Client: The target is a dynein light chain from Opisthorchiidae, possibly one domain of it: MSEETQQRAVVKSAVMSEEMLNEAIYISADVVKKHKKQKKIAEEVKKAMDKKYGPTWHCVVGKDYGSFVTFDAKNLLFFYLDDQAILLFKRG

The starting binder is a nanobody of 126 residues: DVQLVESGGGLVQAGGSLRLSCAASGFTFSSSNMYWGRQAPGKGREWVSGIRASGGSTAYASSVKGRFTISRDNAKNTLYLQMNNLKPEDTALYYCVKNAIPPGILLENLLPNSYWGQGTQVTVSS

Co-folded model of the target and the binder:
Amino acid sequence: MSEETQQRAVVKSAVMSEEMLNEAIYISADVVKKHKKQKKIAEEVKKAMDKKYGPTWHCVVGKDYGSFVTFDAKNLLFFYLDDQAILLFKRG
Amino acid sequence: DVQLVESGGGLVQAGGSLRLSCAASGFTFSSSNMYWGRQAPGKGREWVSGIRASGGSTAYASSVKGRFTISRDNAKNTLYLQMNNLKPEDTALYYCVKNAIPPGILLENLLPNSYWGQGTQVTVSS
Repeated sequence: MSEETQQRAVVKSAVMSEEMLNEAIYISADVVKKHKKQKKIAEEVKKAMDKKYGPTWHCVVGKDYGSFVTFDAKNLLFFYLDDQAILLFKRG
Repeated sequence: DVQLVESGGGLVQAGGSLRLSCAASGFTFSSSNMYWGRQAPGKGREWVSGIRASGGSTAYASSVKGRFTISRDNAKNTLYLQMNNLKPEDTALYYCVKNAIPPGILLENLLPNSYWGQGTQVTVSS
């Protein structure tokens, strides 16, 4: 069966290394394929980032929202993955 | 080392057509999504089009949709951009672009850390 689910992304803000950006987007894409509830997506993305890069990550998932957060240096990503706006940042 | 070499630019009258090519080496081309970007004089870089590694999915900036067609030949490690019905506002240095985003995800904007070719100049006269 041809894979009709082609994930598309628009990166709005990325203050992180190229390697971390690639991994964060990969993790997010995998989680979005497995879960449909936005809170569950945010939880799983945060957990995976904590495991790989250490605490404390925060994740917000929604369709359209503004955000402004303080984050630890070089640990912020805001992007759209299809219709999901995903904010990911490390603080604390 | 990643190398991206664009060609096929030139001077063309409005309404005309050009076909750009990008020869790629130094990475597994067939496993990488590829993109075209452009930069008009005195302007920032603009995302133009993207194509998945397999060639099965494409995306276009609204300013070029219906006029430009991105394609690839994975056997020749070559990316193409067919540009039809060219307008003076299409005048720019055109770049072949690669990034490290996973191939299952087609990026619809530009990243600062992308790999860029040297570019090929397209000039559209009125």

Where does the binder sit?

Consultant: Mostly through CDR3, on the target strand Gln7 to Val11 and the neighbouring helix residues Glu18, Leu21, Asn22, Ile25, Tyr26 and Ala29. Binder Leu106 and Glu108 pair with the strand through their backbones, Glu108 also forms a salt bridge with target Arg8, and Ile105 fills a greasy patch. CDR2 touches Gln6 and Arg8. Binder numbers simply count along the chain. Every structure here, and every effect on binding, is a structure prediction model's estimate, not a laboratory measurement.

Client: Take p.Ile105Ala/p.Leu106Gln first. Is this mutant a stronger binder than the template?

Consultant: No, it is predicted to be much weaker, so the template stays. In the template, Ile105 packs against target Gln7, Ala9, Ile25 and Ala29, while Leu106 pairs with the strand and covers Arg8. The mutant has no reliable predicted placement, so its new contacts can't be read. Both swaps remove greasy bulk, which probably hurts here, though the pair doesn't say which matters more.

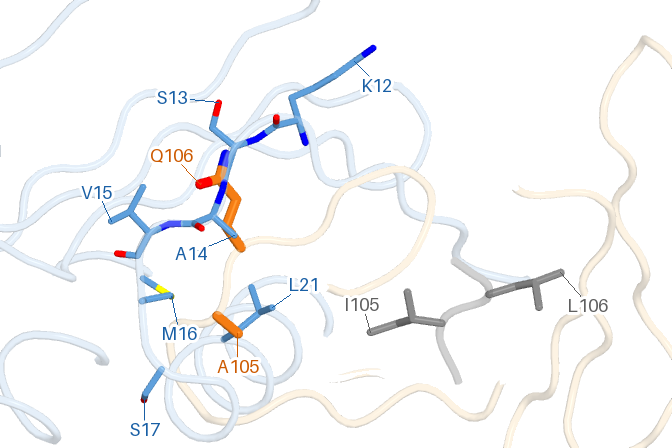
p.Ile105Ala/p.Leu106Gln laid onto the earlier pose, old side chains gray, new ones orange, and target residues including Met16, Ser17 and Leu21 blue. Throughout, dashed lines are the polar contacts of just the one model drawn; the text counts only contacts that most of the models share.

Client: Next is p.Asn109Glu/p.Asn113Tyr. Where does it land relative to the template?

Consultant: Far below it, by prediction, and the template is unchanged. Asn109 packs on target Val10 and Val11, and its side chain hydrogen-bonds to the backbone of Val11. Glu109 keeps only the Val10 contact. Meanwhile Tyr113 gains contacts with Ser17, Glu18 and Leu21 and a hydrogen bond to the backbone of Met16, where Asn113 had little. Those gains don't rescue the mutant; a likely reason is that a charged Glu109 fits poorly beside two valines.

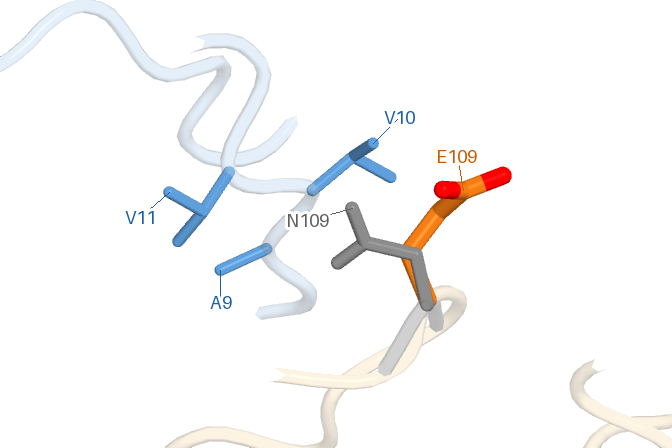
p.Asn109Glu beside target Ala9, Val10 and Val11.

Client: How is binding affected by p.Arg52Ser/p.Pro112Glu?

Consultant: Positively, in the prediction, so Ser52 and Glu112 enter the template. The contacts don't explain it: Arg52 in CDR2 gives up its hydrogen bond and packing on target Gln6, with Ser52 only grazing that residue, and position 112 has no steady contact before or after. What can be said is that the Arg52 contact looks dispensable in this pairing.

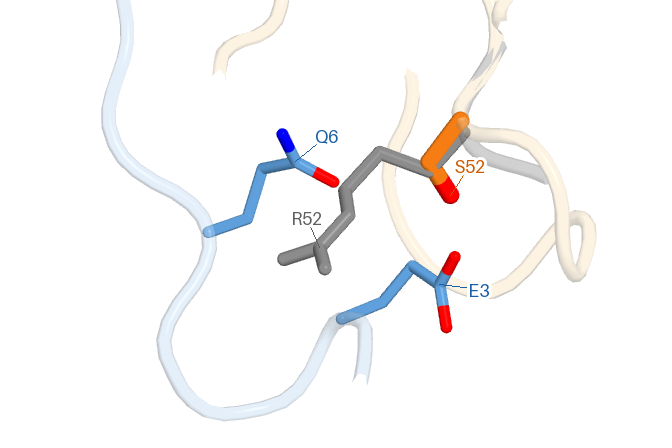
p.Arg52Ser near target Glu3 and Gln6.

Client: On that new template, is p.Leu107Val/p.Leu111Pro a stronger binder?

Consultant: No, much weaker as predicted, and the template holds. Leu107 packs on target Ala9 and Val11; Val107 makes only slight contact with Ala9. Leu111 packs on Val11 and Leu21; Pro111 has no steady contact. Both swaps shrink the greasy surface facing the target, which probably explains at least part of the loss, but their shares can't be separated.

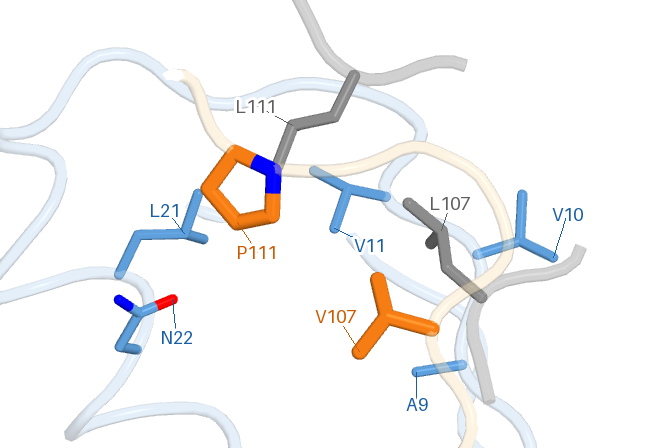
p.Leu107Val/p.Leu111Pro beside target Ala9, Val10, Val11, Leu21 and Asn22.

Client: Position 111 comes up again in p.Ala100Pro/p.Leu111Ile. Where does this mutant land?

Consultant: Above the template, by prediction, so Pro100 and Ile111 are carried forward. Pro100 does what Ala100 did: it packs on target Glu18, and its backbone hydrogen-bonds to Asn22. Ile111 keeps the packing on Val11 but loses Leu21. The listed contacts therefore don't account for the gain. Proline is a stiffer residue, which may help hold the loop, but that is only a guess.

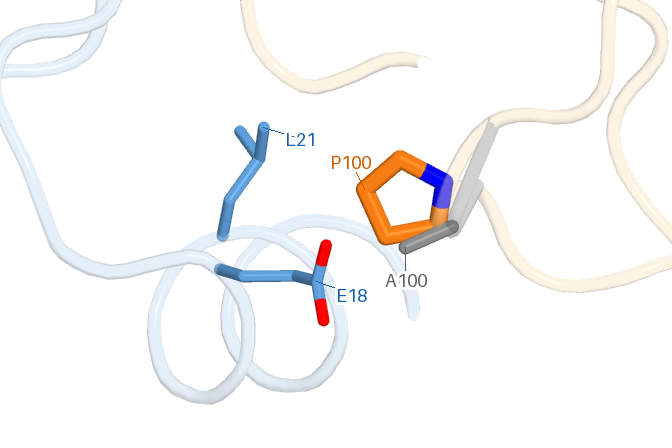
p.Ala100Pro near target Glu18 and Leu21.

Client: How is binding affected by p.Gly104Glu/p.Leu107Phe?

Consultant: Negatively, with a large predicted drop; the template stays put. Glu104 preserves the backbone hydrogen bond that Gly104 makes to target Gln6. Phe107 keeps Leu107's contacts with Ala9 and Val11 and adds Ile25. Around them, though, Pro102 loses Ile25, and Ile105 loses Gln7 and Arg8. The larger ring may be crowding its neighbours, though Glu104 could share the blame.

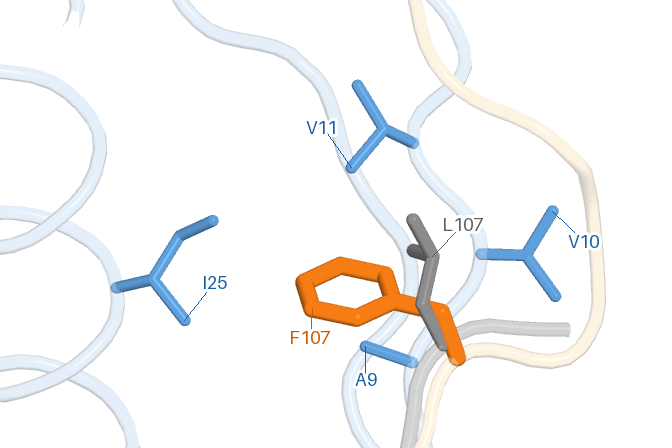
p.Leu107Phe against target Ala9, Val10, Val11 and Ile25.

Client: Now three swaps, p.Ser52Arg/p.Gly56Asp/p.Glu108Arg. Is this a stronger binder than the template?

Consultant: No, the prediction is much weaker, and nothing is adopted. Ser52 makes only slight contact with target Gln6, and Gly56 makes none that is steady. Glu108 does far more: it packs on Arg8, forms a salt bridge with it, and pairs with Ala9 through the backbone. The model gives no trustworthy position for the mutant, so the replacement contacts are unknown. Arg108 would put a positive charge where target Arg8 is already positive, a plausible cause of the loss.

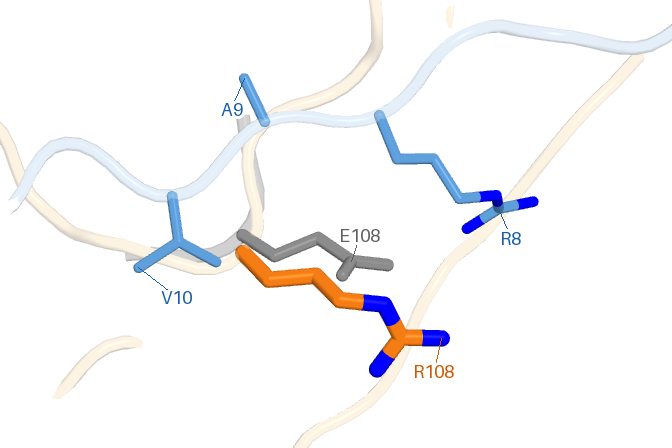
p.Glu108Arg laid onto the earlier pose, with target Arg8, Ala9 and Val10.

Client: Another triple is p.Gly104Lys/p.Leu107Val/p.Asn109Tyr. Where does it land?

Consultant: Well below the template in predicted binding, so the template is kept. Lys104 retains the backbone bond to target Gln6 and adds backbone pairing with Gln7. Val107 again keeps only a slight touch on Ala9, losing Leu107's hold on Val11. Tyr109 packs on Val11 but loses Asn109's side-chain bond to that residue's backbone and its packing on Val10. The whole pose shifts, and Pro100 loses its bond to Asn22. Lost packing at 107 and the lost bond at 109 may both contribute.

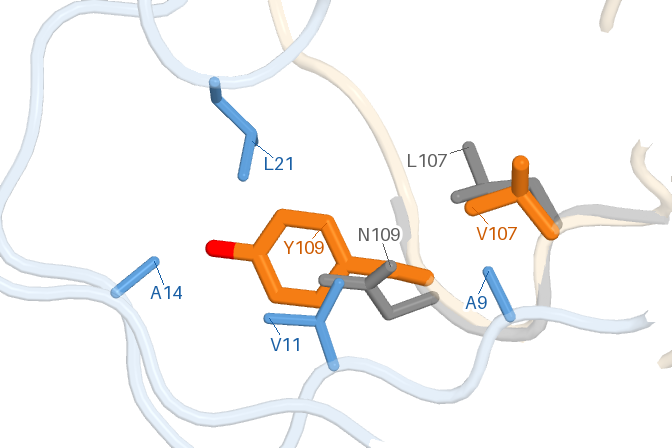
p.Leu107Val and p.Asn109Tyr in the new pose, with the old binder laid over it and target Ala9, Val11, Ala14 and Leu21 shown.

Client: How is binding affected by p.Pro103Ala/p.Ile105Val/p.Asn113Phe?

Consultant: Positively, the model predicts, and the template now carries Ala103, Val105 and Phe113. Residue 103 only skims target Gln6 either way. Val105 keeps Ile105's contacts with Gln7, Arg8, Ala9, Ile25 and Leu81, losing only Ala29. Phe113 packs on Glu18 and Leu21, where Asn113 barely reached the target, and Ile101 gains Ile25. The added greasy contact from Phe113 is a reasonable explanation, but the three swaps aren't tested apart.

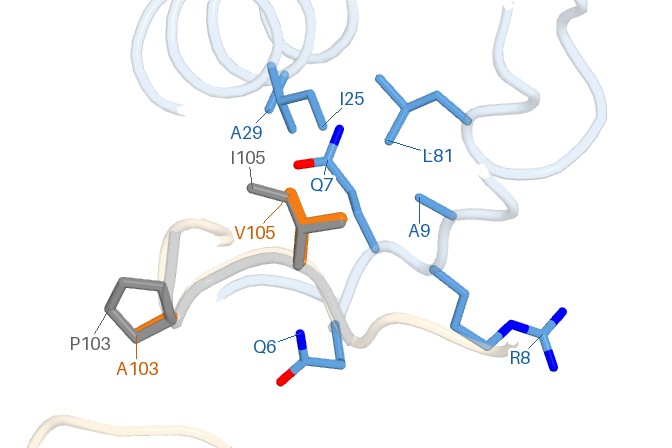
p.Pro103Ala/p.Ile105Val with target Gln6, Gln7, Arg8, Ala9, Ile25, Ala29 and Leu81.

Client: What of p.Glu108Asp/p.Phe113Asn, is it stronger than that template?

Consultant: No, predicted about equivalent, so the template keeps Glu108 and Phe113. Asp108 holds the salt bridge with target Arg8 and the backbone pairing with Ala9, losing only the packing on Arg8. Asn113 gives up Phe113's contacts with Glu18 and Leu21. Keeping the negative charge at 108 probably helps preserve binding. The result also cautions against giving Phe113 too much credit for the previous gain.

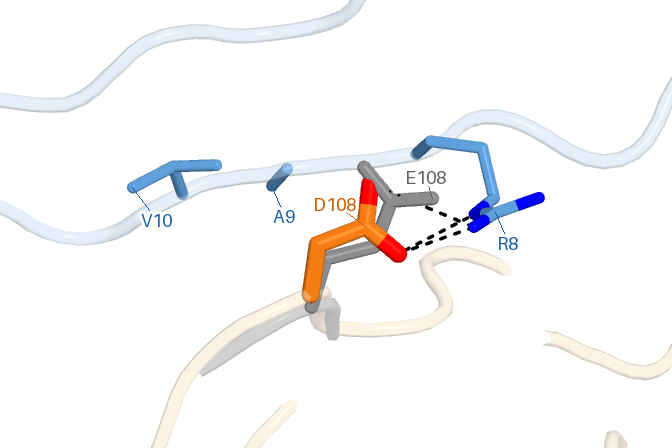
p.Glu108Asp facing target Arg8, Ala9 and Val10.

Client: Position 113 changes again in p.Gly104Ile/p.Phe113Arg. Where does that land?

Consultant: Far below the template, as predicted, and the template is unchanged. Gly104's backbone bonds to target Gln6, and Phe113 packs on Glu18 and Leu21. No dependable pose emerges for the mutant, so what Ile104 and Arg113 touch is unknown. Arg113 could in principle attract Glu18, but any such benefit isn't enough. The contacts can't say which swap does the damage.

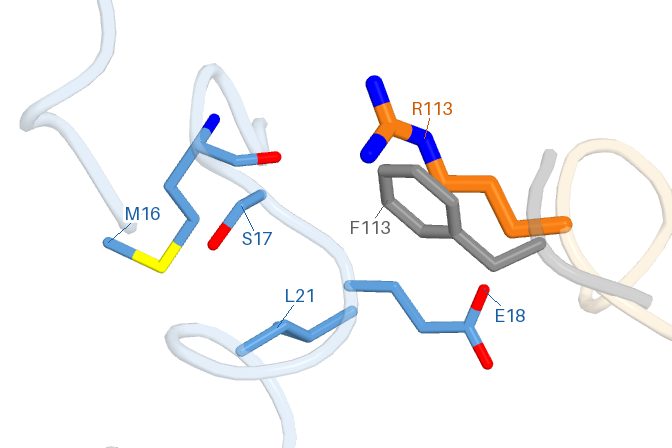
p.Phe113Arg laid onto the earlier pose, near target Met16, Ser17, Glu18 and Leu21.

Client: How is binding affected by p.Ala103Leu/p.Glu108Val?

Consultant: Negatively, and by a large predicted margin, so neither swap is kept. Val108 still packs on target Arg8, adds Val10, and keeps the backbone pairing with Ala9. What disappears is the salt bridge with Arg8. Leu103 loses even the slight touch Ala103 had on Gln6. Loss of the charge pair is the likeliest reason, with some doubt because Leu103 came along.

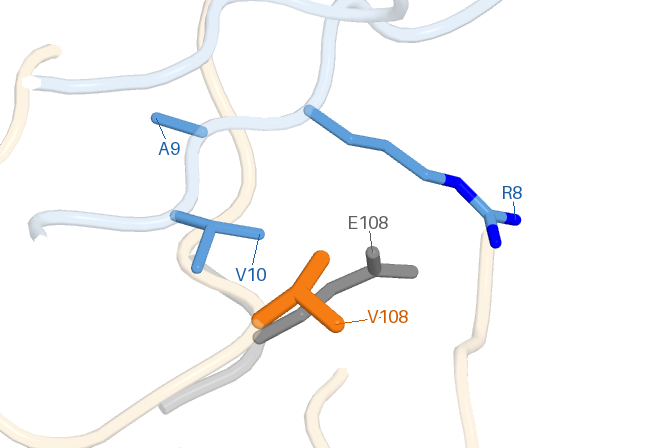
p.Glu108Val beside target Arg8, Ala9 and Val10.

Client: Then p.Leu106Val/p.Leu107Val/p.Glu108Leu, three neighbours at once. Is it a stronger binder?

Consultant: No, much weaker in the prediction, and the template stands. These residues form the core of the strand contact: Leu106 packs on target Gln6 and Arg8 and pairs with Gln7 and Ala9, Leu107 packs on Ala9 and Val11, and Glu108 holds Arg8. The mutant's pose is too uncertain to read. Less bulk at 106 and 107 and no charge at 108 may all count against it, in unknown proportions.

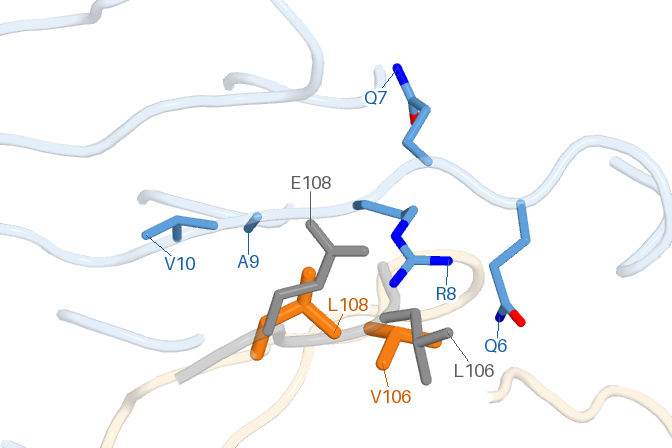
p.Leu106Val and p.Glu108Leu around target Gln6, Gln7, Arg8, Ala9 and Val10.

Client: Going larger at 106, where does p.Leu106Trp/p.Phe113Arg/p.Tyr115Gly land?

Consultant: Far below the template, by prediction, so it is set aside. Trp106 keeps the backbone pairing with target Gln7 and Ala9 and the packing on Arg8, but loses Gln6. Arg113 only brushes Glu18, without Phe113's hold on Leu21, and Gly115 loses Tyr115's faint touch on Glu18. Pro100 also drops its bond to Asn22. The lost greasy contact at 113 may contribute, but the blame can't be divided.

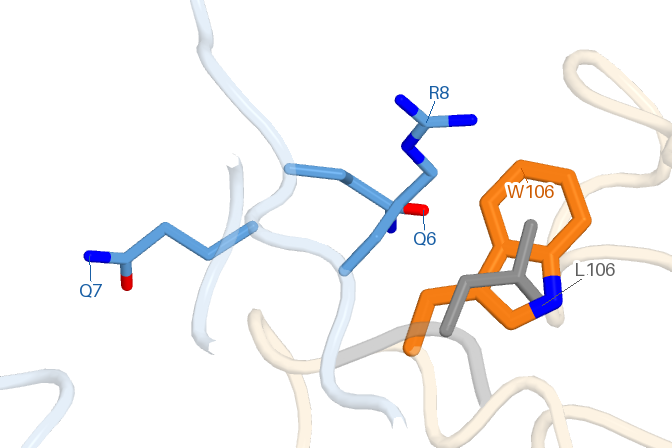
p.Leu106Trp with target Gln6, Gln7 and Arg8.

Client: How is binding affected by p.Ser52Phe/p.Ile101Phe/p.Asn109Gly?

Consultant: Negatively, with a large predicted loss; the template remains. Phe52 now packs on target Gln6, and Phe101 keeps Ile101's contacts with Leu21 and Ile25 while adding Asn22. Gly109, however, has no steady contact, so Asn109's packing on Val10 and its bond to the Val11 backbone are gone. Gly104 also loses its bond to Gln6. Having no side chain at 109 is a likely contributor, since extra aromatic contact elsewhere doesn't compensate.

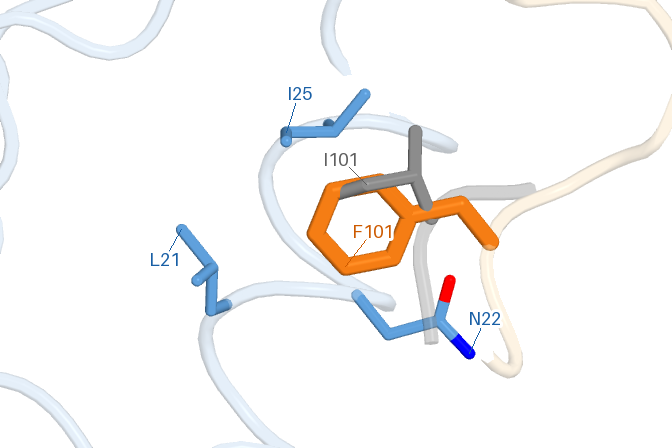
p.Ile101Phe against target Leu21, Asn22 and Ile25.

Client: And p.Ser54Gly/p.Leu106Val, is that stronger than the template?

Consultant: No, predicted weaker, though not drastically, and the template is kept. Residue 54 has no steady target contact before or after. Val106 keeps the backbone pairing with target Gln7 and Ala9 and the packing on Arg8, but loses Gln6. Ser57 gains a hydrogen bond to Arg8, while Val105 stops packing there. The smaller side chain at 106 is the likelier cause, though Gly54 isn't ruled out.

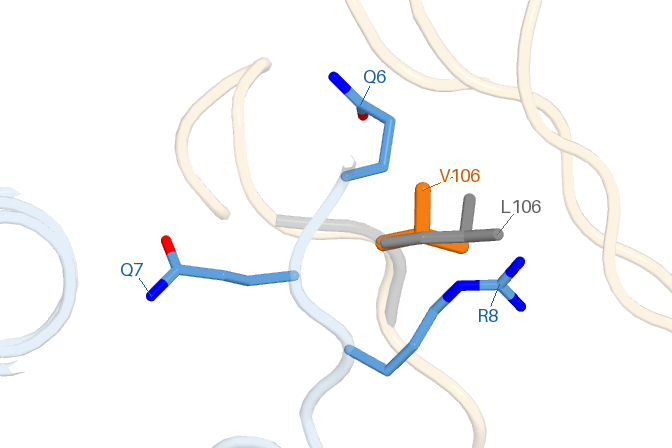
p.Leu106Val near target Gln6, Gln7 and Arg8.

Client: Which design is best overall, then?

Consultant: The template that took in Ala103, Val105 and Phe113, together with the earlier Ser52, Glu112, Pro100 and Ile111. It is predicted to bind far better than the starting design, with a confidently modelled interface. Whether it binds in reality is unknown.

Final binder: DVQLVESGGGLVQAGGSLRLSCAASGFTFSSSNMYWGRQAPGKGREWVSGISASGGSTAYASSVKGRFTISRDNAKNTLYLQMNNLKPEDTALYYCVKNPIPAGVLLENLIEFSYWGQGTQVTVSS

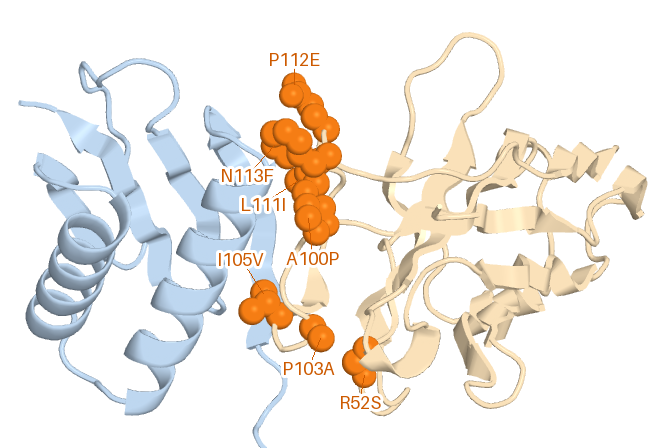
The whole final complex, target pale blue and binder pale orange, with side chains that differ from the start as orange spheres.

Client: What does this target want from a binder?

Consultant: The predictions favor a CDR3 that pairs with the target strand and places greasy side chains between it and the helix. Leu106 and Leu107 are best left as leucine: Gln, Val and Trp at 106, and Val and Phe at 107, all appear in weaker mutants, though never alone. At 105, Val serves well and Ile is workable, while Ala appears only in a much weaker pair.

Position 108 needs a negative charge facing target Arg8. Glu and Asp hold up; Arg, Val and Leu all accompany large predicted losses. At 109, keep Asn, whose side chain bonds to the Val11 backbone; Glu, Tyr and Gly each come with a large loss.

Around that core the evidence is looser. Ile111 is favored and Pro111 is suspect. Phe113 adds contact with Glu18 and Leu21, yet Asn113 does about as well alongside Asp108, so an aromatic there is useful rather than proven necessary; Arg113 is best avoided. Gly104 is the safe choice, since Glu, Lys and Ile occur only in much weaker mutants. Pro100 and Ala103 sit in improved designs without a clear contact-based reason. In CDR2, a small Ser52 suffices, and neither Arg nor Phe there rescues a mutant with damage at 108 or 109.

The broad lesson is to protect the strand pairing, the leucines, the charge at 108 and the Asn at 109 before seeking extra contacts at the edge. Most swaps came in groups, so these are preferences to test, not settled rules.